# Side-chain changes in a nanobody against a HigA2-like domain

The surface covered by the binder comprised parts of two helices, the short loop between them and a second loop later in the chain. It belonged to the target, a HigA2-like helix-turn-helix domain-containing protein from Nocardia, and the binder was a 122-residue nanobody. Binding was never measured, and all structures and effects described here came from computational prediction.

Target sequence: MAARAPLDKDERALRLQLMEAIDNERAQRCLNITEAAGLLGVRRPEYSYLVNQHVDRLSLSKLLSWARTMGVNYKLSLEISSPPQ

Starting nanobody: QVQLVESGGGLVQAGASLRLSCAASGSLANSDNASMGWYRQAPGKQRELVAAIRNDGSPTNYADSVKGRFTISRDRAKNMVYLQMNSLKPEDTAVYYCNFFLFLEGTVDDSWGQGTQVTVSS

Co-folded model of the target and the binder:
């Protein structure tokens, strides 16, 4: 199996933003880490990747799913810029 | 699954007070590890947390927009959660939902009430 290239810096930044927002929502709901993992339907060690900022362990699609389940309010958009003349 | 019934909503003028009640029933409703809260959803907006409280007496939490005006409290003997809403503003207009969350022995209970309308006119 070939080694995977390093994570794109834009995706890395988005993952970190989602990870922080998800854990902030957990704290606002007064849930501990074990309870948050339960809410998300995952094991506690997998949620711990989020808390410890192991960005390479959690895919963007998983983080978007966790954000929706935890109740994070977000709007995702992509702007495709035109080059200046 | 815990059953939740909200009451106490209504139409009031800005500056008025309302008290919302949420009756919880079911065998696990009084579990120490339960988290209960009030959420609200205004038209065209996503549901947002207003306040949260735990059955075990851990600290409460409030959204910044309601701090100092709203107070969440719990009556464990009656299995009730209350939201005292003072100094109401038109921006508080929303459907208010009670939530009960419990994770116990691998089982999740994430129960929601049907909601009670709060309308604050200027």
């Amino acid at each position: 199996m070939a080694a995977r290239a390093p994570l794109d810096k834009d995706e890395r930044a988005l993952r970190l933003q989602l990870m922080e927002a998800i854990d902030n929502e957990r704290a606002q709901r007064c849930l501990n880490i074990t309870e948050a993992a339960g809410l998300l339907g995952v094991r506690r060690p997998e949620y711990s990747y989020l808390v410890n900022q192991h960005v390479d362990r959690l895919s963007l699609s998983k983080l978007l799913s966790w954000a929706r389940t935890m109740g994070v309010n977000y709007k995702l958009s992509l702007e495709i810029s035109s080059p200046p003349q | 699954q815990v059953q939740l019934v909200e009451s106490g909503g209504g139409l009031v003028q800005a500056g008025a007070s309302l008290r919302l009640s949420c009756a919880a029933s079911g065998s696990l409703a009084n579990s120490d590890n339960a988290s209960m809260g009030w959420y609200r959803q205004a038209p065209g907006k996503q549901r947002e947390l207003v306040a949260a409280i735990r059955n075990d007496g851990s600290p409460t939490n409030y959204a910044d927009s309601v701090k100092g005006r709203f107070t969440i409290s719990r009556d464990r003997a009656k299995n009730m959660v209350y939201l005292q809403m003072n100094s109401l503003k038109p921006e508080d207009t929303a459907v208010y939902y009670c939530n009960f969350f419990l994770f116990l022995e691998g089982t999740v209970d994430d129960s929601w009430g049907q909601g009670t309308q709060v309308t604050v006119s200027s």

Residues were numbered sequentially along each chain, not by an antibody scheme. Every change was made in the nanobody, starting from the working design, the best one found up to that point.

## F103V

Phe103 in CDR3 lay against the target's helical Thr34, Glu35 and Gly38. According to the model, F103V likely diminished binding. No reliable pose emerged, but valine may have been too short to cover this patch.

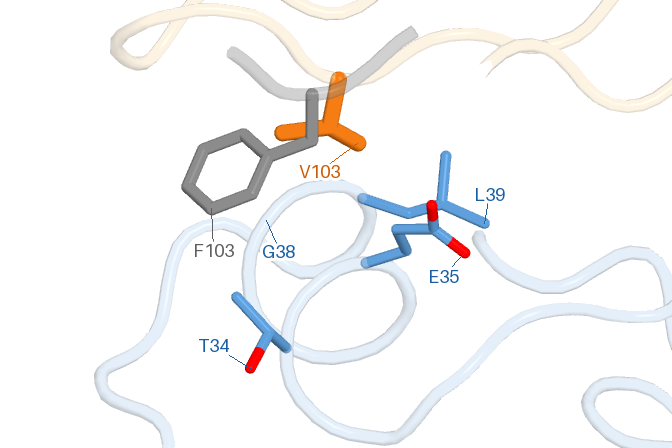
F103V is shown near target Thr34, Glu35, Gly38 and Leu39, with the old side chain gray, the new one orange and target residues blue. Here and below, any dashes link polar atoms that lie close in one sampled model; some don't hold up in repeat predictions, and the text doesn't count them.

## N61R/N99G

Asn61 in CDR2 touched target Gln28 and hydrogen-bonded to its backbone, while Asn99 in CDR3 bonded to target Arg29. Against the working design, N61R/N99G was predicted to bind about equally well, and was not retained. Arg61 met target Ala27, Gly99 made no lasting contact, and the pose shifted. New CDR3 contacts with target Leu31 and Leu39 perhaps offset losses at Arg29 and Asn73.

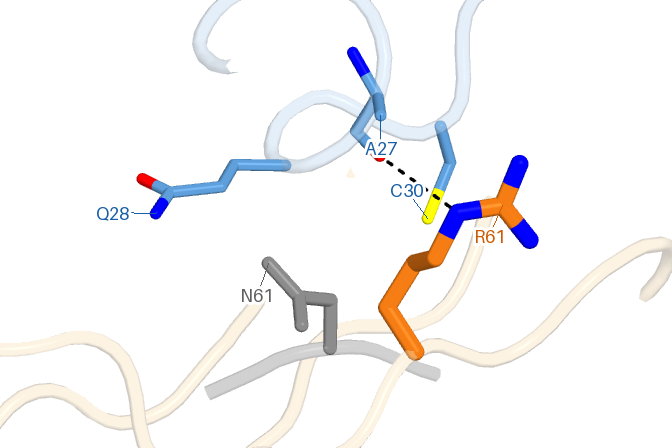
N61R is shown with target Ala27, Gln28 and Cys30.

## N33P/N61Y

Asn33 in CDR1 only grazed target Glu35, and Asn61 held target Gln28. With N33P/N61Y, the complex was expected to form less readily. The pose was uncertain, and either a constrained loop or a bulky ring could have been responsible.

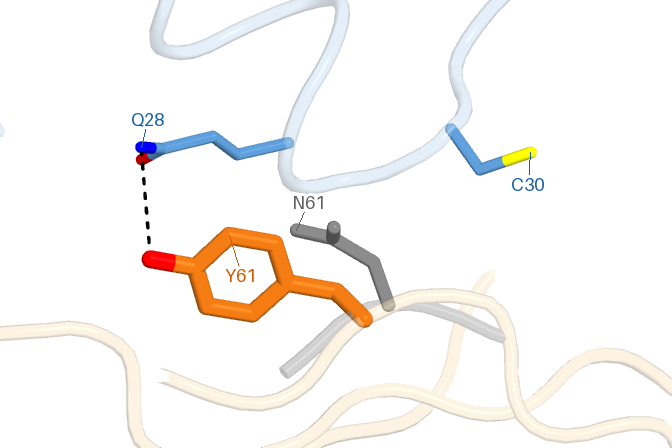
N61Y is shown with target Gln28 and Cys30.

## S35I

Ser35 in CDR1 hydrogen-bonded to the backbone of target Arg29. S35I appeared to raise predicted affinity, and the mutant became the working design. Ile35 rested on target Cys30 and Leu31, and framework Leu49 reached Arg29, although the binder's Asn99 and Asp110 lost their polar links to that arginine. Burying nonpolar surface was probably worth more than those bonds.

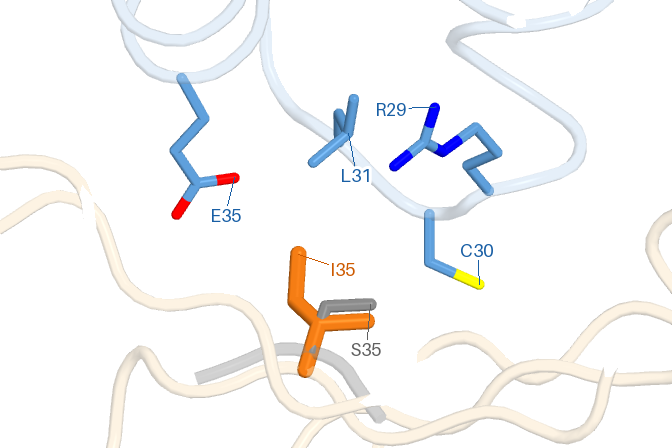
S35I is shown with target Arg29, Cys30, Leu31 and Glu35.

## P59A

Pro59 in CDR2 sat against target Cys30. Once P59A was made, the modelled interaction was strengthened, and the change was carried forward. Ala59 touched the same cysteine, so contacts did not explain the gain. Removing the proline ring may have relaxed the loop.

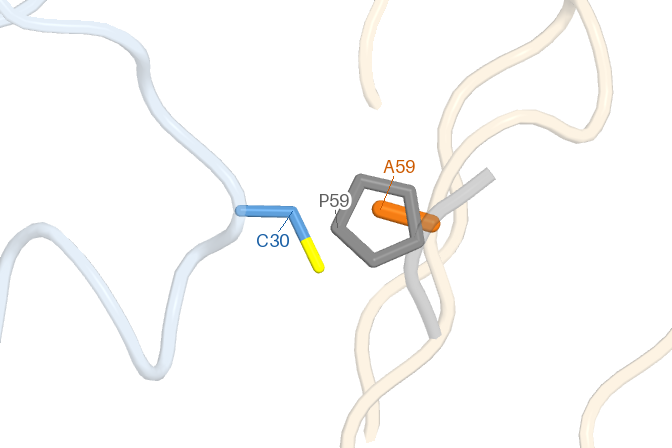
P59A is shown with target Cys30.

## I35S

Ile35 covered target Cys30 and Leu31. The model indicated that reverting it through I35S likely weakened binding. The polar links from binder Ser35, Asn99 and Asp110 to target Arg29 returned, while Leu49 lost touch with it. This again suggested that nonpolar packing served better here.

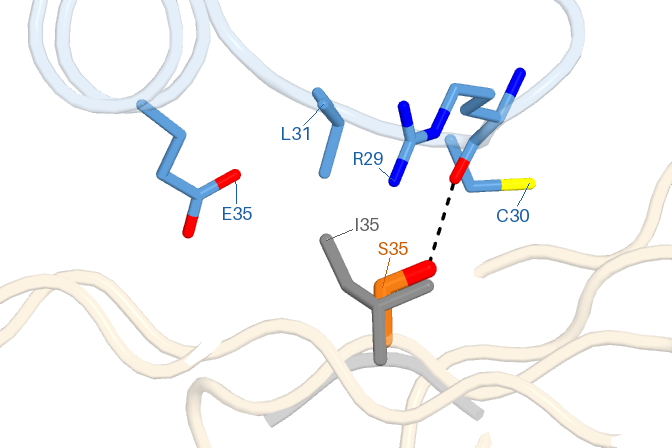
I35S is shown with target Arg29, Cys30, Leu31 and Glu35.

## A52V

Ala52 in CDR2 lay against target Arg29. A52V was predicted to leave the binder about as good as the working design, which kept alanine. Val52 also reached target Cys30, but the binder's Ile35 lost that contact, so one apparently replaced the other.

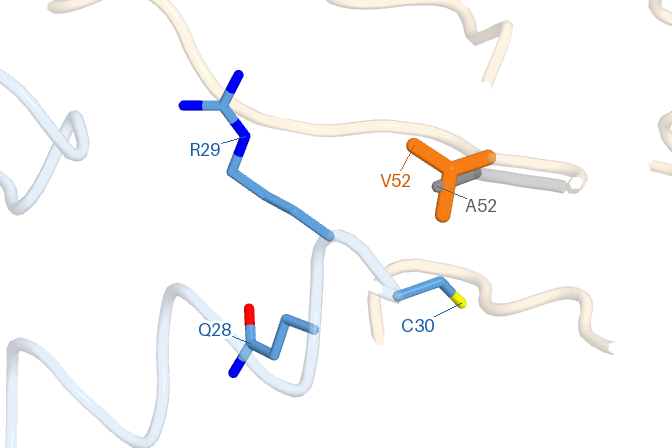
A52V is shown with target Gln28, Arg29 and Cys30.

## R54V/F101L

Arg54 in CDR2 lay along target Cys30, bonded to its backbone and formed a salt bridge with Glu35. Phe101 in CDR3 covered target Leu31, Glu35 and Leu39. With R54V/F101L, the modelled complex formed far less readily. Val54 merely brushed Cys30, and Leu101 scarcely reached Arg29 and Leu31. Losing both charge pairing and aromatic packing probably caused the decline, though their shares could not be separated.

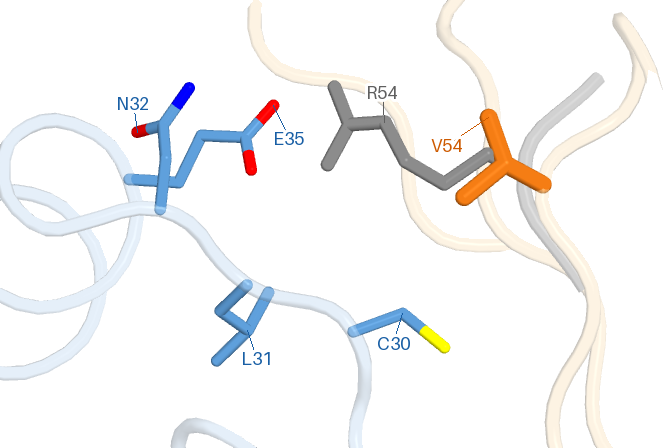
R54V is shown with target Cys30, Leu31, Asn32 and Glu35.

## A59F

Ala59 touched target Cys30. A59F seemed to leave computed affinity much lower. Phe59 still met the cysteine, and the contacts offered no explanation. A rigid, bulky ring may have been hard to accommodate.

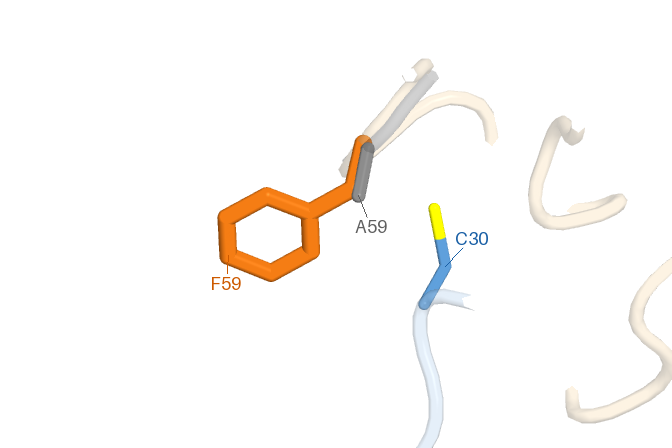
A59F is shown with target Cys30.

## F103L

Phe103 spanned target Thr34, Glu35 and Gly38. After F103L, the predicted interaction was essentially preserved, and the working design stood. Leu103 kept Thr34 and Glu35 but not Gly38. Considered alongside valine, this suggested that reach mattered more than aromaticity.

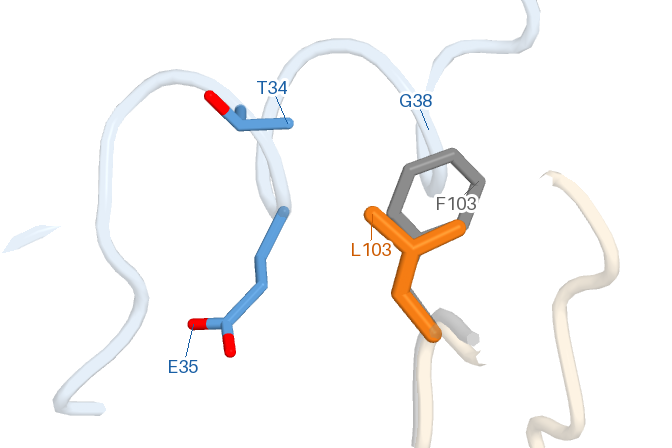
F103L is shown with target Thr34, Glu35 and Gly38.

## T60A/F101Y

Thr60 in CDR2 lightly touched target Cys30, and Phe101 covered target Leu31, Glu35 and Leu39. By the model's account, T60A/F101Y likely enhanced binding, and both changes entered the working design. Ala60 remained peripheral, while Tyr101 kept the ring's packing and added hydrogen bonds to the backbone of Glu35 and Leu39.

Nearby, binder Asn61 moved its bond from target Gln28 to Ala27 and gained contact with Cys30, which Ile35 gave up. The backbone of binder Tyr62 now bonded to Gln28. The new hydroxyl was a plausible source of the gain, but neither change was tested alone.

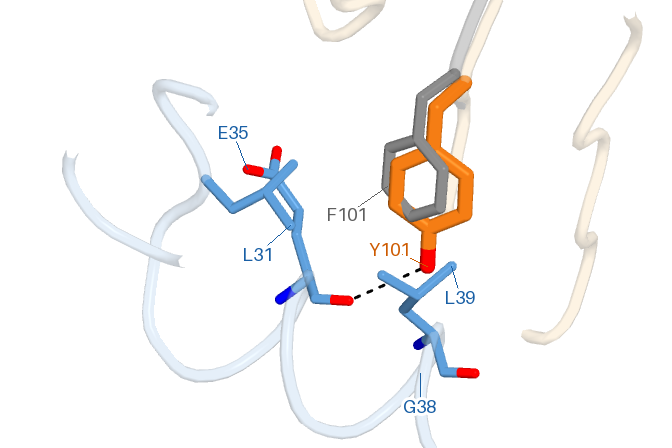
F101Y is shown with target Leu31, Glu35, Gly38 and Leu39.

## Y101M

Tyr101 both packed and hydrogen-bonded against the target helix bearing Glu35 and Leu39. Relative to the working design, Y101M was predicted to give a poorer binder. Met101 only skimmed target Arg29 and Leu31, and binder Phe103 lost target Thr34. A flexible chain apparently could not replace the ring and its hydroxyl.

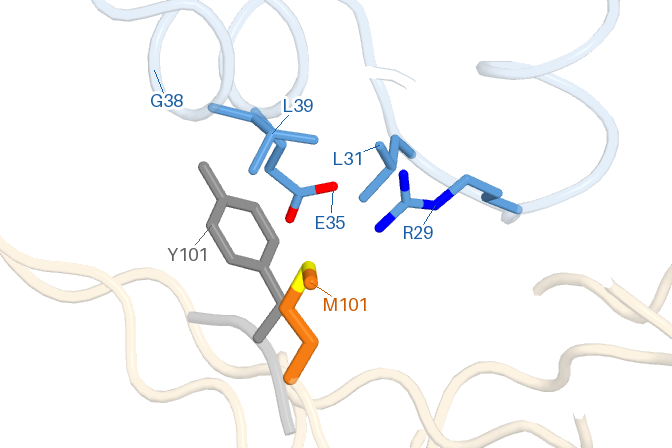
Y101M is shown with target Arg29, Leu31, Glu35, Gly38 and Leu39.

## L28S/A59K

The binder's Leu28 in CDR1 had no stable target contact, and Ala59 touched target Cys30. With L28S/A59K, the complex was expected to form about as readily, and neither change was kept. Ser28 stayed clear of the target, while Lys59 maintained the cysteine contact. Unlike phenylalanine, lysine could perhaps bend toward solvent, so size alone seemed not to govern this position.

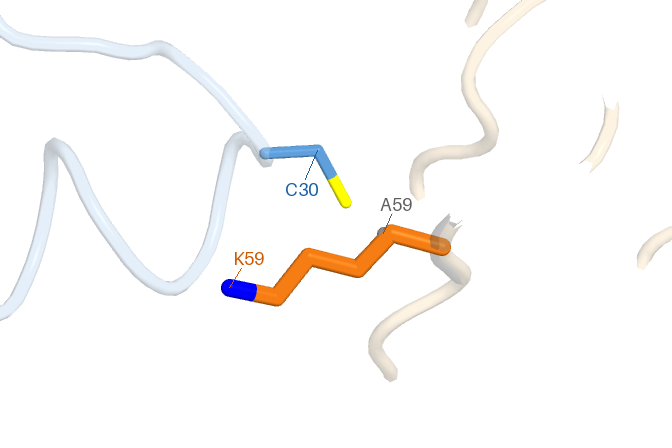
A59K is shown with target Cys30.

## D110S

Asp110 in CDR3 by now made only glancing contact with target Leu39. D110S appeared to lower predicted affinity. Ser110 had no persistent contact, and binder Ile35 regained target Cys30, neither of which explained the result. The aspartate may have supported the loop's shape or attracted target Arg29 from a distance.

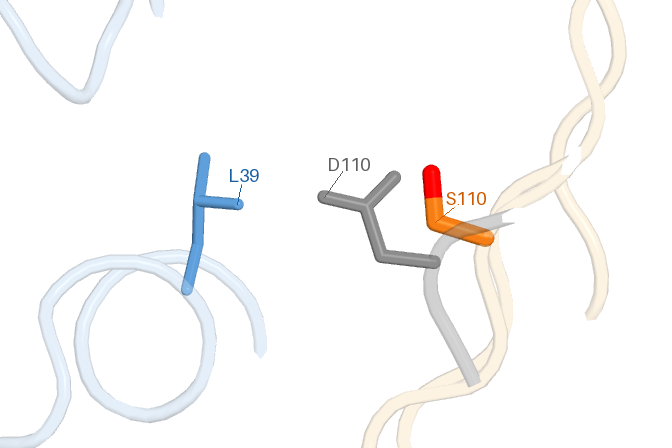
D110S is shown with target Leu39.

## I35V/N61F

Ile35 rested on target Leu31, while Asn61 bonded to the backbone of target Ala27 and touched Gln28 and Cys30. Once I35V/N61F was made, the modelled interaction was severely undermined. Val35 fell out of steady contact, Phe61 touched only Cys30, and binder Tyr62 lost its bond to Gln28. Shorter reach and lost hydrogen bonding could both have contributed.

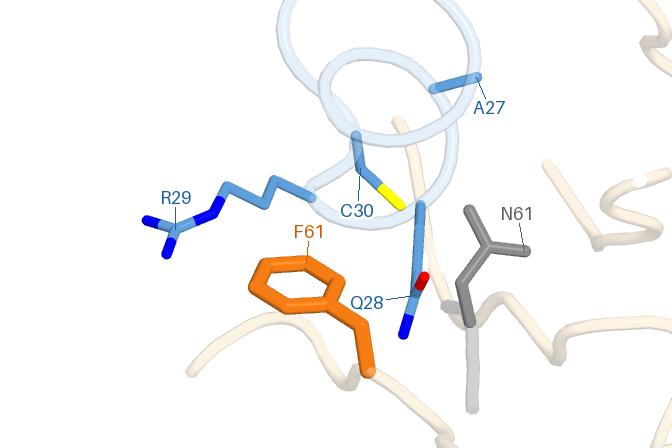
N61F is shown with target Ala27, Gln28, Arg29 and Cys30.

## N33P/R54L

Asn33 grazed target Glu35, while Arg54 paired with that glutamate and bonded to the backbone of target Cys30. The model suggested that N33P/R54L greatly diminished binding, and it gave no dependable pose. Leucine could supply neither polar interaction, but proline had also appeared in an earlier uncertain complex and may have shared responsibility.

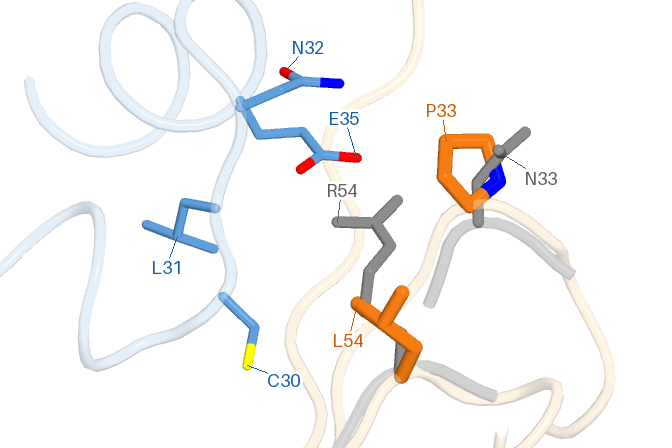
R54L and N33P are shown laid onto the working design's pose, with target Cys30, Leu31, Asn32 and Glu35.

## S35I/P59A/T60A/F101Y

The best design carried these four changes. It was predicted to bind far better than the starting nanobody, and its interface was modelled with confidence.

Final nanobody: QVQLVESGGGLVQAGASLRLSCAASGSLANSDNAIMGWYRQAPGKQRELVAAIRNDGSAANYADSVKGRFTISRDRAKNMVYLQMNSLKPEDTAVYYCNFYLFLEGTVDDSWGQGTQVTVSS

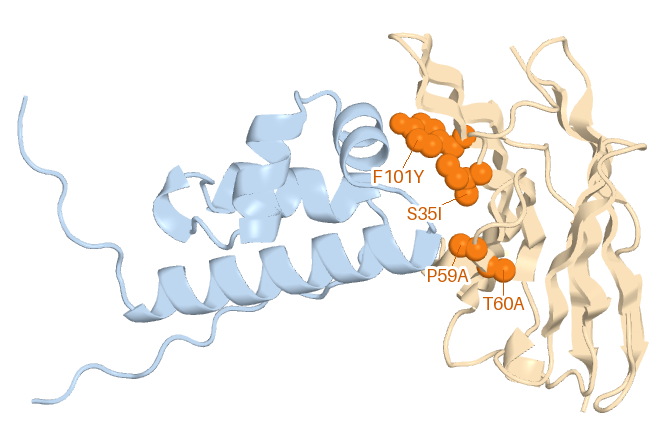
The final complex is shown with the target pale blue, the binder pale orange and side chains differing from the start as orange spheres.

The predictions favored nonpolar cover over target Leu31 and the adjoining helix, combined with hydrogen bonds to exposed target backbone. On the binder, this meant isoleucine at 35, tyrosine at 101, and phenylalanine or leucine at 103. Arg54 supplied a positive charge for target Glu35, and Asn61 a compact amide for the Ala27 backbone, although both were changed only in pairs. Alanine suited 59 and sufficed at 52, and Asp110 was worth keeping despite its slight contact. Framework Tyr39, Gln46, Leu49 and Tyr62, never varied, completed the interface at target Gln28, Arg29 and Asn73.

The predictions argued against serine at 35 or 110, phenylalanine at 59, methionine at 101 and valine at 103. On the weaker evidence of paired changes, they also disfavored proline at 33, valine at 35, aliphatic residues at 54, aromatic rings at 61 and leucine at 101.